# Side-chain variation in a nanobody against a Streptomyces allene oxide cyclase barrel-like protein

Target sequence: MSKVTNSGTGDTSGLPELSILDGRHRLAVHGLTIHQDSFTIRYTITPPLPGGDDEASILLFLEAEDDLGRTYSDWGGAFGRSPDGTHTDGSITGQPAVAAGAGEIRARITFLRDGEEFPYALTLPLP

Starting nanobody: QVQLVESGGGLVQAGGSLRLSCAASGFTDPVTQSAWFRRAPGKEREFVAYIRMSDGKTEYTDSVKGRFTISRDHAKNTVSLQMNSLRPEDTAVYYCAKFVGDGGWYFNYWGQGTRVTVSA

Structure prediction before any mutation:
């Protein structure tokens, strides 16, 4: 927990933005989509994460809870370099279905790089 | 389609050993990393071990170093966790995770988990 930050501010939609990976990158949330059985967080990372040729890789996973105390687990995701090369595009999905009446998702997104965990806290308002 | 199935969990006494396996199917691209995570009762999911498939580089969380060994089988999509000198604090559901590269994109997949209970 020594690397958790709560500095997600500055995006145009009220969605969080964080300094990550020892301040080398910035993660910005661009959307939260609610599905029948899950939810998906869409994000970008600037500058982009290292290339996709199986180098010392960054792994990413999600844990989450809502303001009612219910918990959600990682259901998979993807990320990759944008077509113009300026950032990393990504998404990550949590399950099960978002509880009726919940007002926010409190997510912990953890990057794993070479055995070291970099956890970050995000709070996402629910529509 | 893509499926990860953990096996090898069970009940064991402290000081004992277990070997977990993670069988994978449905992948069309090479798995680039494999990892084990665990979730103990009342705790958050934590990293246990990983292996990079290209060169076999491994990393372990401190509490399991010297006791646990991650390895890959001759089949590229099968990975194992040998767990020796087990302690009650190793009691958890153990999850296999696999990561694949595809055209500069990375995808992560999780198994359903296998339960390990270590009795005093």
């Amino acid at each position: 927990m020594s690397k958790v930050t709560n500095s997600g501010t500055g995006d145009t939609s009220g969605l969080p933005e964080l300094s990550i990976l020892d301040g080398r990158h910035r993660l910005a949330v661009h959307g939260l989509t609610i599905h029948q059985d899950s939810f998906t967080i869409r994000y970008t990372i600037t500058p982009p994460l290292p290339g996709g040729d199986d180098e010392a890789s960054i792994l990413l996973f999600l844990e989450a809870e809502d303001d009612l105390g219910r918990t959600y687990s990682d259901w998979g995701g993807a990320f990759g370099r944008s077509p113009d090369g300026t950032h990393t595009d990504g998404s990550i999905t949590g399950q099960p279905a978002v509880a009726a009446g919940a007002g926010e998702i409190r997510a912990r997104i953890t990057f794993l790089r070479d055995g070291e965990e970099f956890p970050y806290a995000l709070t996402l308002p629910l529509p | 389609q893509v499926q990860l199935v953990e096996s090898g969990g069970g009940l064991v006494q402290a000081g004992g050993s277990l070997r977990l396996s993670c069988a994978a199917s449905g992948f069309t691209d090479p798995v680039t990393q494999s990892a084990w995570f665990r979730r103990a009762p009342g705790k958050e999911r934590e990293f246990v071990a990983y292996i990079r498939m290209s060169d076999g580089k491994t990393e372990y969380t401190d509490s399991v170093k010297g006791r646990f060994t991650i390895s890959r089988d001759h089949a590229k999509n099968t990975v194992s966790l040998q767990m020796n000198s087990l302690r009650p604090e190793d009691t958890a559901v153990y999850y296999c995770a696999k990561f694949v590269g595809d055209g500069g994109w990375y995808f992560n997949y999780w198994g359903q988990g296998t339960r390990v209970t270590v009795s005093a």

The target is an allene oxide cyclase barrel-like domain-containing protein from Streptomyces, and the sequence may cover just one domain. The site lies mostly on β-strands. One target stretch, Ser73 to Arg81, is rich in glycine, while nearby strands present the hydrophobic Leu59, Phe61 and Leu112 and the charged Glu63 and Arg108. Target loops contribute Gly52, Ser57, Ile58, Asp114 and Gly115.

Every structure and change in binding described here is computed, not measured. Each candidate is made from the best design so far, called the template, and compared with it. Swapped residues always belong to the binder, and numbering runs sequentially along each chain rather than following an antibody scheme.

## 1. Glu59→Tyr and Asn108→Thr

The first candidate combines Glu59→Tyr in CDR2 with Asn108→Thr in CDR3, two of the nanobody's variable loops. The starting design cannot be placed reliably on the target, so neither old residue has assignable contacts. When introduced into this binder, the swaps greatly improve predicted binding.

Tyr59 hydrogen-bonds to target Asp114 and rests against it and Gly115, while Thr108 forms a backbone-to-backbone hydrogen bond with target Gly77. Removing a negative charge near an aspartate may help, as may threonine's preference for an extended backbone, but the contributions cannot be separated. This candidate becomes the template.

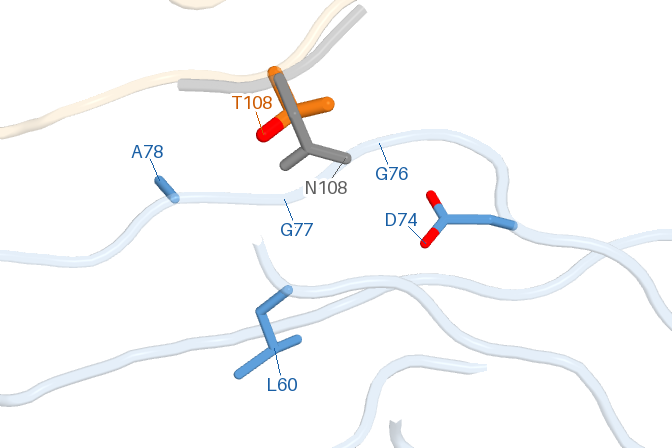
Asn108→Thr beside target Leu60, Asp74, Gly76, Gly77 and Ala78, with the old side chain gray, the new one orange and target residues blue. These views use one predicted model apiece and draw its polar contacts as dashes; a bond that most other predictions lack is treated as absent in the text.

## 2. Trp105→Phe

In CDR3, Trp105 lies across target Ala78, Phe79, Gly80 and Asp89. Introduce Trp105→Phe and the result is a steep decline in predicted binding.

No dependable pose remains. Glycine leaves a strand surface open to a flat ring, and phenylalanine is probably too small to cover this patch as the indole does. The template keeps Trp105.

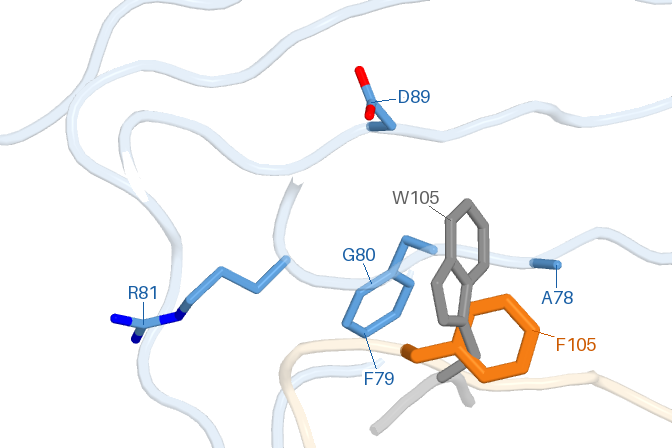
Trp105→Phe laid onto the template's pose, near target Ala78, Phe79, Gly80, Arg81 and Asp89.

## 3. Gln33→Tyr and Tyr106→His

Gln33 in CDR1 only grazes target residues Ala56 to Leu59. Tyr106 in CDR3 leans on target Phe79, pairs with its backbone and hydrogen-bonds to the backbone of target Gly52. Our model suggests that Gln33→Tyr with Tyr106→His hinders recognition of the target.

The pose shifts. Tyr33 meets target Ser57 and Leu59, and His106 now pairs with the backbone of target Gly77, among Leu60, Ala78, Phe79 and Ile92. Binder Tyr50 gains contacts, but Trp105 leaves target Phe79 and Gly80, and Tyr59 loses its bond to target Asp114. Slippage of CDR3 along the strand may contribute to the decline. Neither swap is kept.

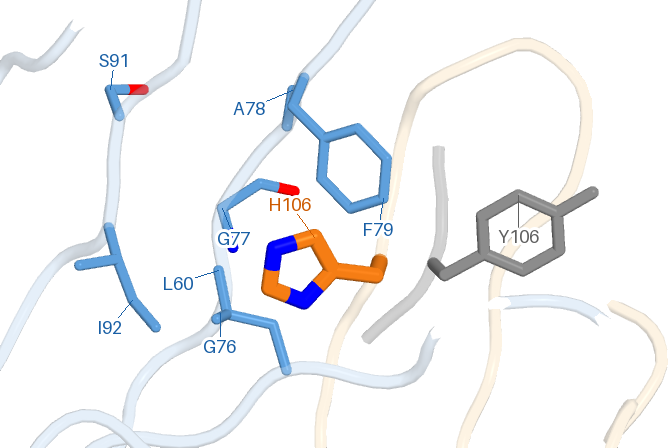
Tyr106→His, with the old binder laid onto the new pose, near target Leu60, Gly77, Ala78, Phe79 and Ile92.

## 4. Phe99→Thr

Phe99 in CDR3 sits against target Leu59. When introduced into the template, Phe99→Thr severely impairs modelled binding.

The candidate has no trustworthy placement. A short, polar side chain presumably supplies too little hydrophobic bulk opposite the leucine. The template is unchanged.

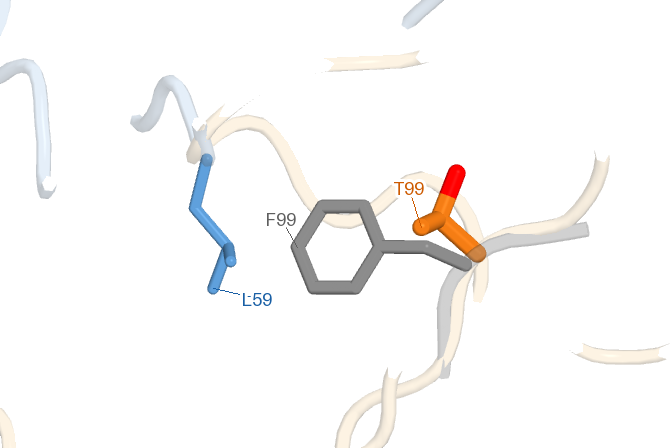
Phe99→Thr laid onto the template's pose, beside target Leu59.

## 5. Gln33→Tyr

Gln33, with its faint contact along target Ala56 to Leu59, now changes alone. Introduce Gln33→Tyr and what follows is a decline in predicted binding.

Tyr33 hydrogen-bonds to target Ser57 and presses on Leu59. As in candidate 3, binder Tyr50 gains contacts with target Leu112, Asp114 and Gly115, while Tyr59 loses its hydrogen bond. The bulky ring may nudge the binder into a poorer overall fit despite these additions. Gln33 stays in the template.

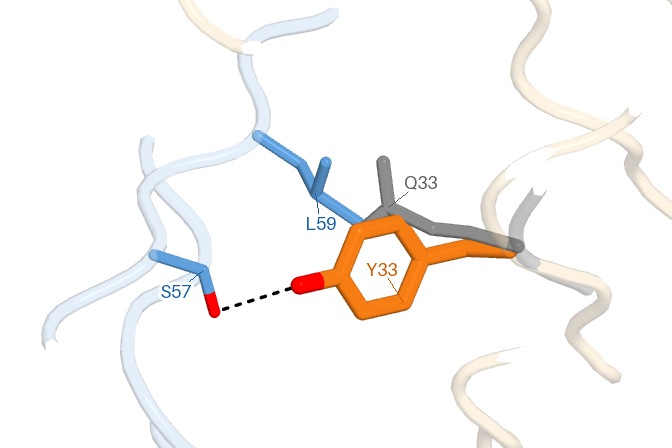
Gln33→Tyr, with the old binder laid onto the new pose, beside target Ser57 and Leu59.

## 6. Thr108→Asp

Thr108 pairs through its backbone with target Gly77. Our model suggests that Thr108→Asp strongly hinders recognition.

No reliable complex emerges. Aspartate could in principle make the same backbone bond, but it favors strand geometry less than threonine does and may be repelled by nearby target Asp74. The swap is discarded.

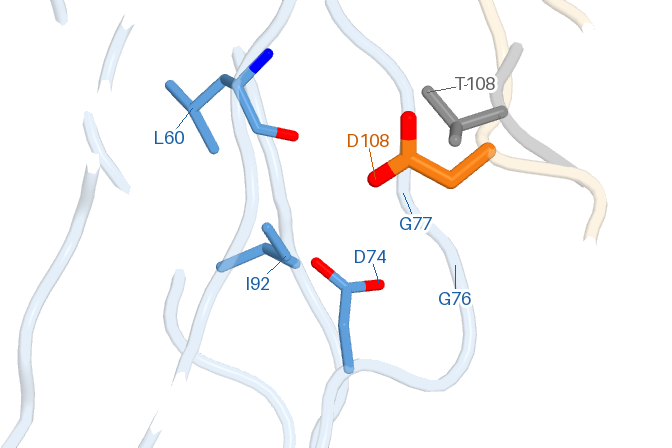
Thr108→Asp laid onto the template's pose, near target Leu60, Asp74, Gly76, Gly77 and Ile92.

## 7. Trp105→His and Thr108→Leu

Trp105 covers the target patch around Gly80, and Thr108 bonds to target Gly77. When introduced together, Trp105→His and Thr108→Leu sharply impair predicted binding.

The binder's position becomes uncertain. Another small ring at position 105 could be enough to explain this, as candidate 2 suggests, so the effect of Leu108 remains unknown. Neither swap goes forward.

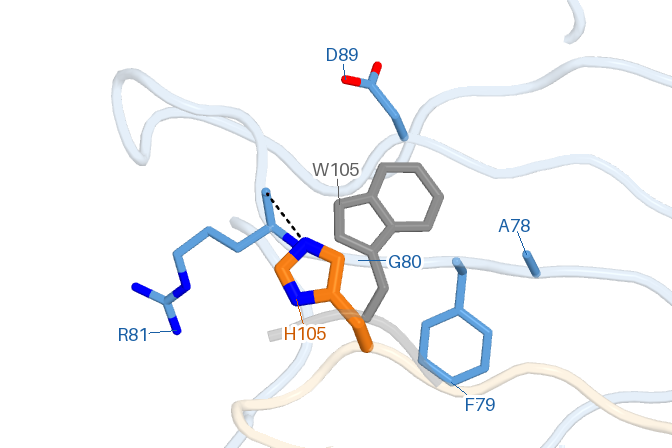
Trp105→His with target Ala78, Phe79, Gly80, Arg81 and Asp89.

## 8. Tyr59→Glu and Tyr106→Gly

Tyr59 engages target Asp114 and Gly115, and Tyr106 engages target Gly52 and Phe79. Introduce Tyr59→Glu with Tyr106→Gly and computed binding falls a long way.

There is no credible pose to inspect. Glutamate returns a negative charge to the neighborhood of target Asp114, while glycine removes a ring and probably loosens CDR3. Either could be responsible, and the template retains both tyrosines.

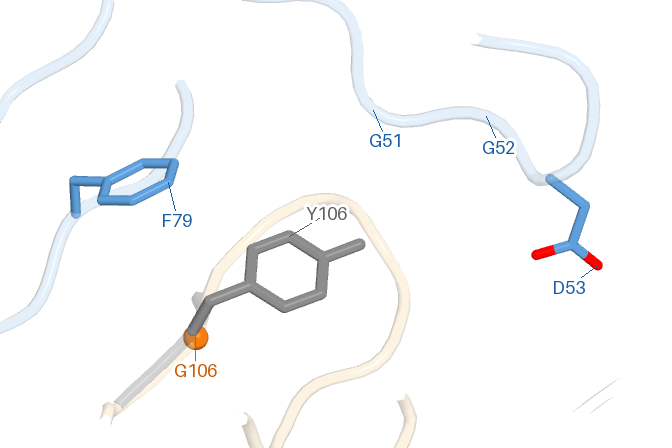
Tyr106→Gly with target Gly51, Gly52, Asp53 and Phe79.

## 9. Phe107→Tyr

Phe107 in CDR3 rests on target Ala78. Our model suggests that Phe107→Tyr leaves recognition about the same.

Tyr107 keeps that contact, and its added hydroxyl seems to contribute little. Binder Tyr59 loses its hydrogen bond to target Asp114, which implies that this bond alone is not decisive. The template keeps Phe107.

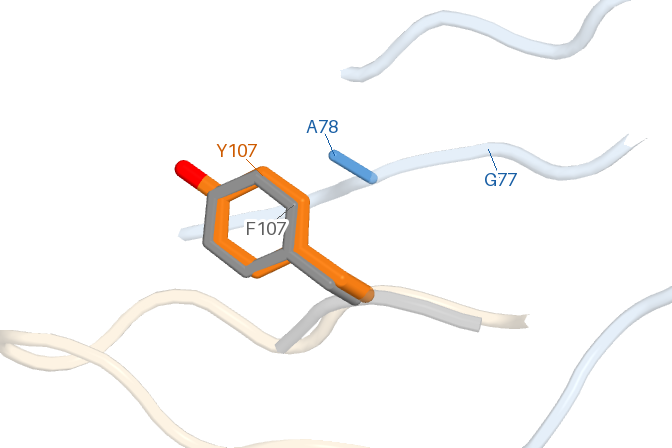
Phe107→Tyr beside target Gly77 and Ala78.

## 10. Trp105→Tyr and Phe107→Ile

Both old residues touch target Ala78, with Trp105 extending over Phe79, Gly80 and Asp89. When introduced into this binder, Trp105→Tyr and Phe107→Ile impair predicted binding.

Ile107 still reaches target Ala78, but Tyr105 merely brushes Phe79 and Gly80. Loss of the broad indole is the likelier cause, although a cost from isoleucine cannot be excluded. The template stands.

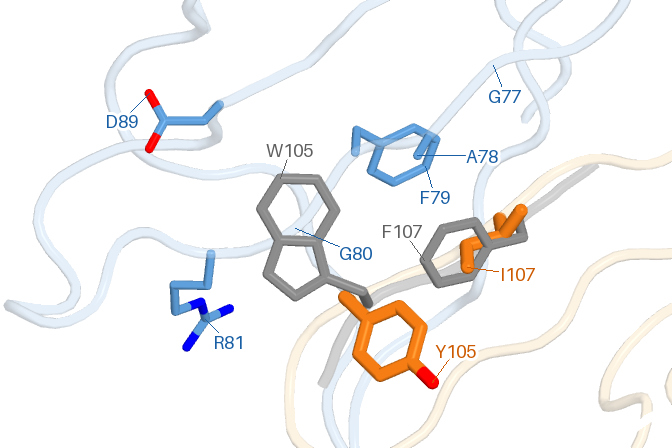
Trp105→Tyr and Phe107→Ile with target Gly77 to Arg81 and Asp89.

## 11. Gln33→Leu and Gly101→Tyr

Gln33 skims target Ala56 to Leu59, whereas Gly101 in CDR3 has no persistent target contact. Introduce Gln33→Leu with Gly101→Tyr and the result is an improvement in predicted binding.

Leu33 settles against target Ala56, Ser57 and Leu59. Binder Tyr50 gains a hydrogen bond to the backbone of target Asp114, and binder Trp110 meets target Trp75. Leucine plausibly offers a hydrophobic surface without tyrosine's bulk. Tyr101 finds no lasting partner on the target, though it might influence loop shape. Both swaps enter the template.

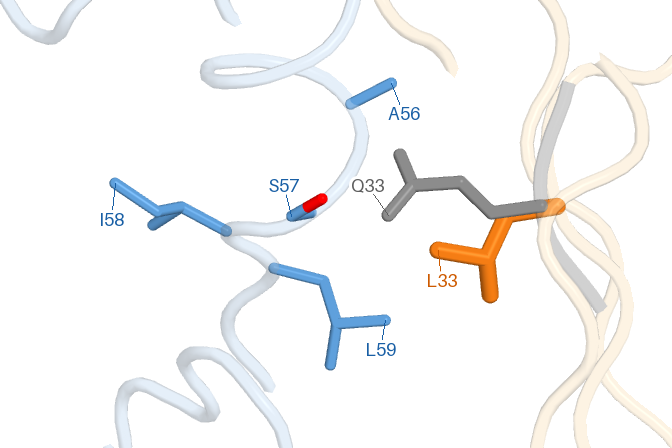
Gln33→Leu with target Ala56, Ser57, Ile58 and Leu59.

## 12. Ser54→Tyr and Tyr59→Pro

In CDR2, Ser54 makes no consistent contact with the target, while Tyr59 lies against target Asp114 and Gly115 and bonds to the former. Our model suggests that Ser54→Tyr with Tyr59→Pro hinders recognition.

Tyr54 remains unengaged, and Pro59 retains only target Gly115. Binder Lys57 gains a salt bridge to target Asp114, and binder Arg45 contacts target Glu63. These gains may not offset proline's shorter reach and constrained backbone, though Tyr54 could share the blame. Both swaps are dropped.

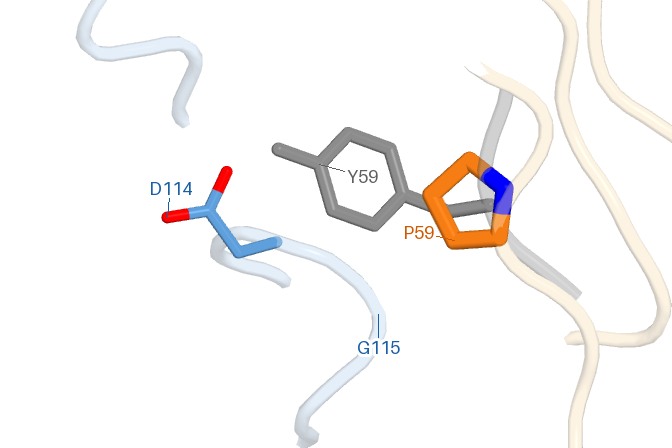
Tyr59→Pro beside target Asp114 and Gly115.

## 13. Tyr50→Asn

Tyr50 in CDR2 leans on target Leu112 and hydrogen-bonds to the backbone of target Asp114. When introduced into the template, Tyr50→Asn impairs modelled binding.

Asn50 scarcely reaches target Leu112, and Tyr59 loses its hydrogen bond, although binder Arg45 gains contact with target Glu63. Asparagine is probably too short and polar to serve both the leucine and the adjoining loop. Tyr50 is retained.

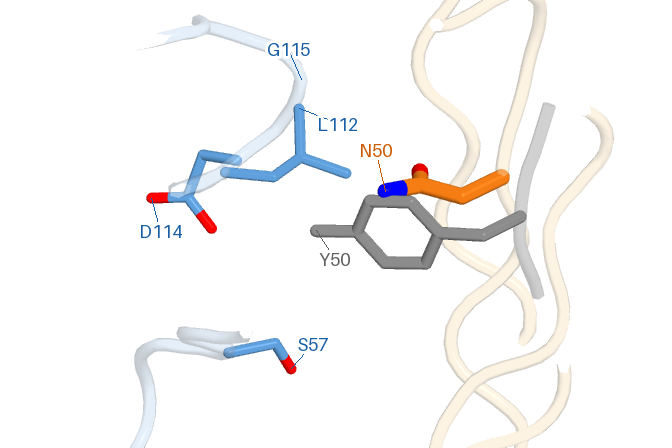
Tyr50→Asn with target Ser57, Leu112, Asp114 and Gly115.

## 14. Phe99→Leu

The ring of Phe99 contacts target Leu59. Introduce Phe99→Leu and what follows is a large improvement in predicted binding.

Leu99 itself only lightly touches target Ile58, Leu59 and Phe79. However, binder Phe37 and Thr108 now close against target Leu59, and Tyr50 against target Asp114, while binder Trp110 leaves target Trp75. A smaller side chain that remains hydrophobic, unlike threonine, may let its neighbors seat more closely. This candidate becomes the template.

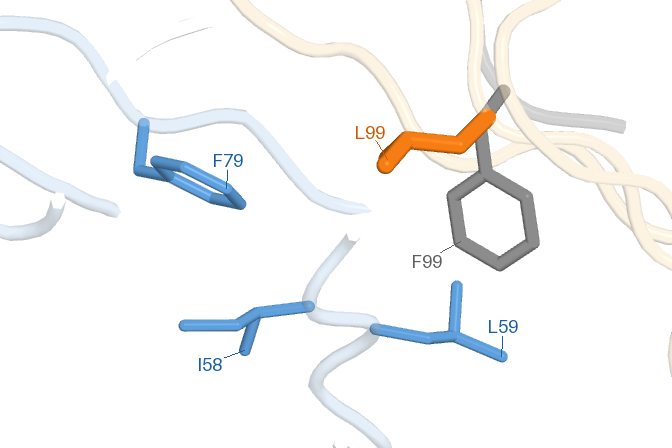
Phe99→Leu with target Ile58, Leu59 and Phe79.

## 15. Thr108→Tyr

Thr108 now touches target Leu59 as well as pairing with Gly77. Our model suggests that Thr108→Tyr hinders recognition.

Tyr108 keeps the backbone bond, spreads over target Leu60, Asp74, Gly76 and Gly77, and hydrogen-bonds to Asp74. Binder Leu99 also gains firmer contact with target Phe79. Yet position 108 no longer rests on target Leu59, and the salt bridge from binder Arg45 to target Glu63 disappears. Accommodating the ring may cost more than its contacts return. The template keeps Thr108.

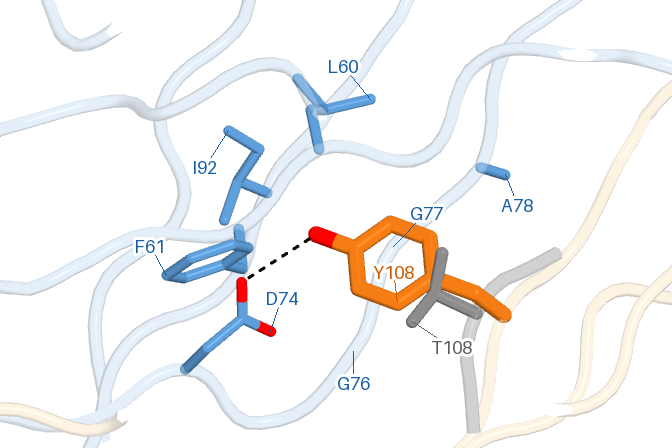
Thr108→Tyr with target Leu60, Phe61, Asp74, Gly76 and Gly77.

## 16. Tyr59→Lys and Gly104→Ala

Tyr59 contacts target Asp114 and Gly115, and Gly104 in CDR3 grazes target Phe79 to Arg81. When introduced together, Tyr59→Lys and Gly104→Ala have essentially no effect on predicted binding.

Lys59 lies against the same loop residues and forms a salt bridge with target Asp114, while Ala104 stays as peripheral as glycine. Binder Leu33, Glu44 and Arg52 gain contacts with target Leu59, Arg108 and Asp53, respectively, but Tyr50 loses target Leu112 and its bond to the Asp114 backbone. Gains and losses may cancel, and the template is unchanged.

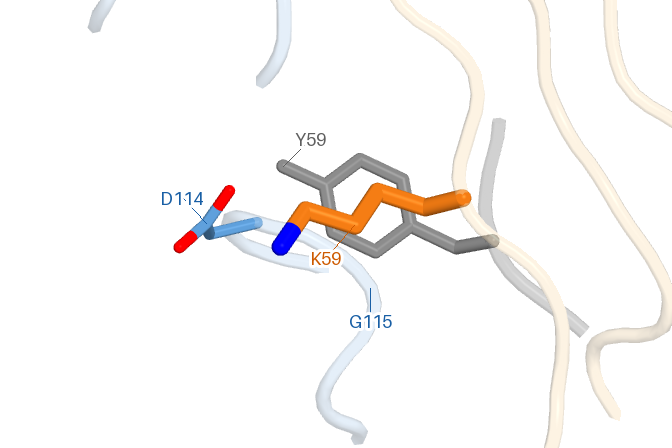
Tyr59→Lys beside target Asp114 and Gly115.

## What the predictions favor

The best design overall is candidate 14, which carries Gln33→Leu, Glu59→Tyr, Phe99→Leu, Gly101→Tyr and Asn108→Thr. Its interface is modelled with confidence, and its predicted binding is far better than that of the starting design.

Final sequence: QVQLVESGGGLVQAGGSLRLSCAASGFTDPVTLSAWFRRAPGKEREFVAYIRMSDGKTYYTDSVKGRFTISRDHAKNTVSLQMNSLRPEDTAVYYCAKLVYDGGWYFTYWGQGTRVTVSA

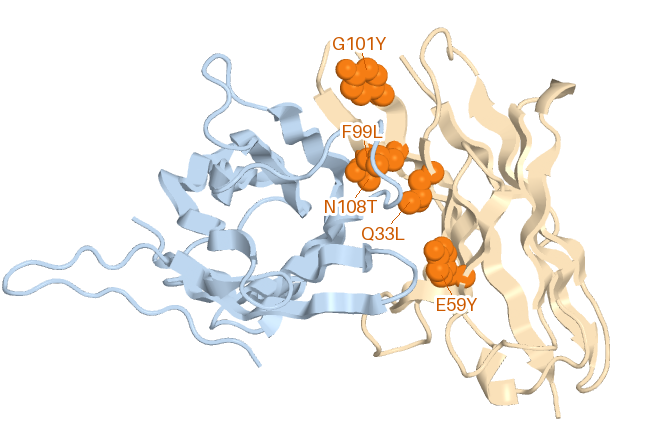
The final complex, with the target pale blue, the binder pale orange and side chains that differ from the start as orange spheres.

The predictions favor a CDR3 that runs along the target's glycine-rich strand, with Tyr106 and Thr108 pairing to the backbones of target Phe79 and Gly77. Position 105 appears to need tryptophan's broad ring, position 108 suits a compact, strand-forming residue, and position 107 accepts phenylalanine or tyrosine.

Near target Leu59, medium-sized hydrophobic side chains fare best, clearly at binder position 99 and probably at 33. At the target's Asp114 loop, tyrosine is favored at binder position 50, and tyrosine or possibly lysine at 59. The binder's framework, which is not varied, completes the interface: Phe37, Phe47 and Trp110 cover target Leu59, Phe61 and Leu112 between them, Arg39 and Arg45 form salt bridges with target Glu63, and Glu44 forms one with target Arg108.

In the binder, the predictions argue against smaller rings at 105, threonine at 99, asparagine at 50, aspartate at 108 and, less certainly, glutamate or proline at 59 and histidine or glycine at 106. They also disfavor tyrosine at 33 or 108, where new local contacts come with a poorer predicted fit overall.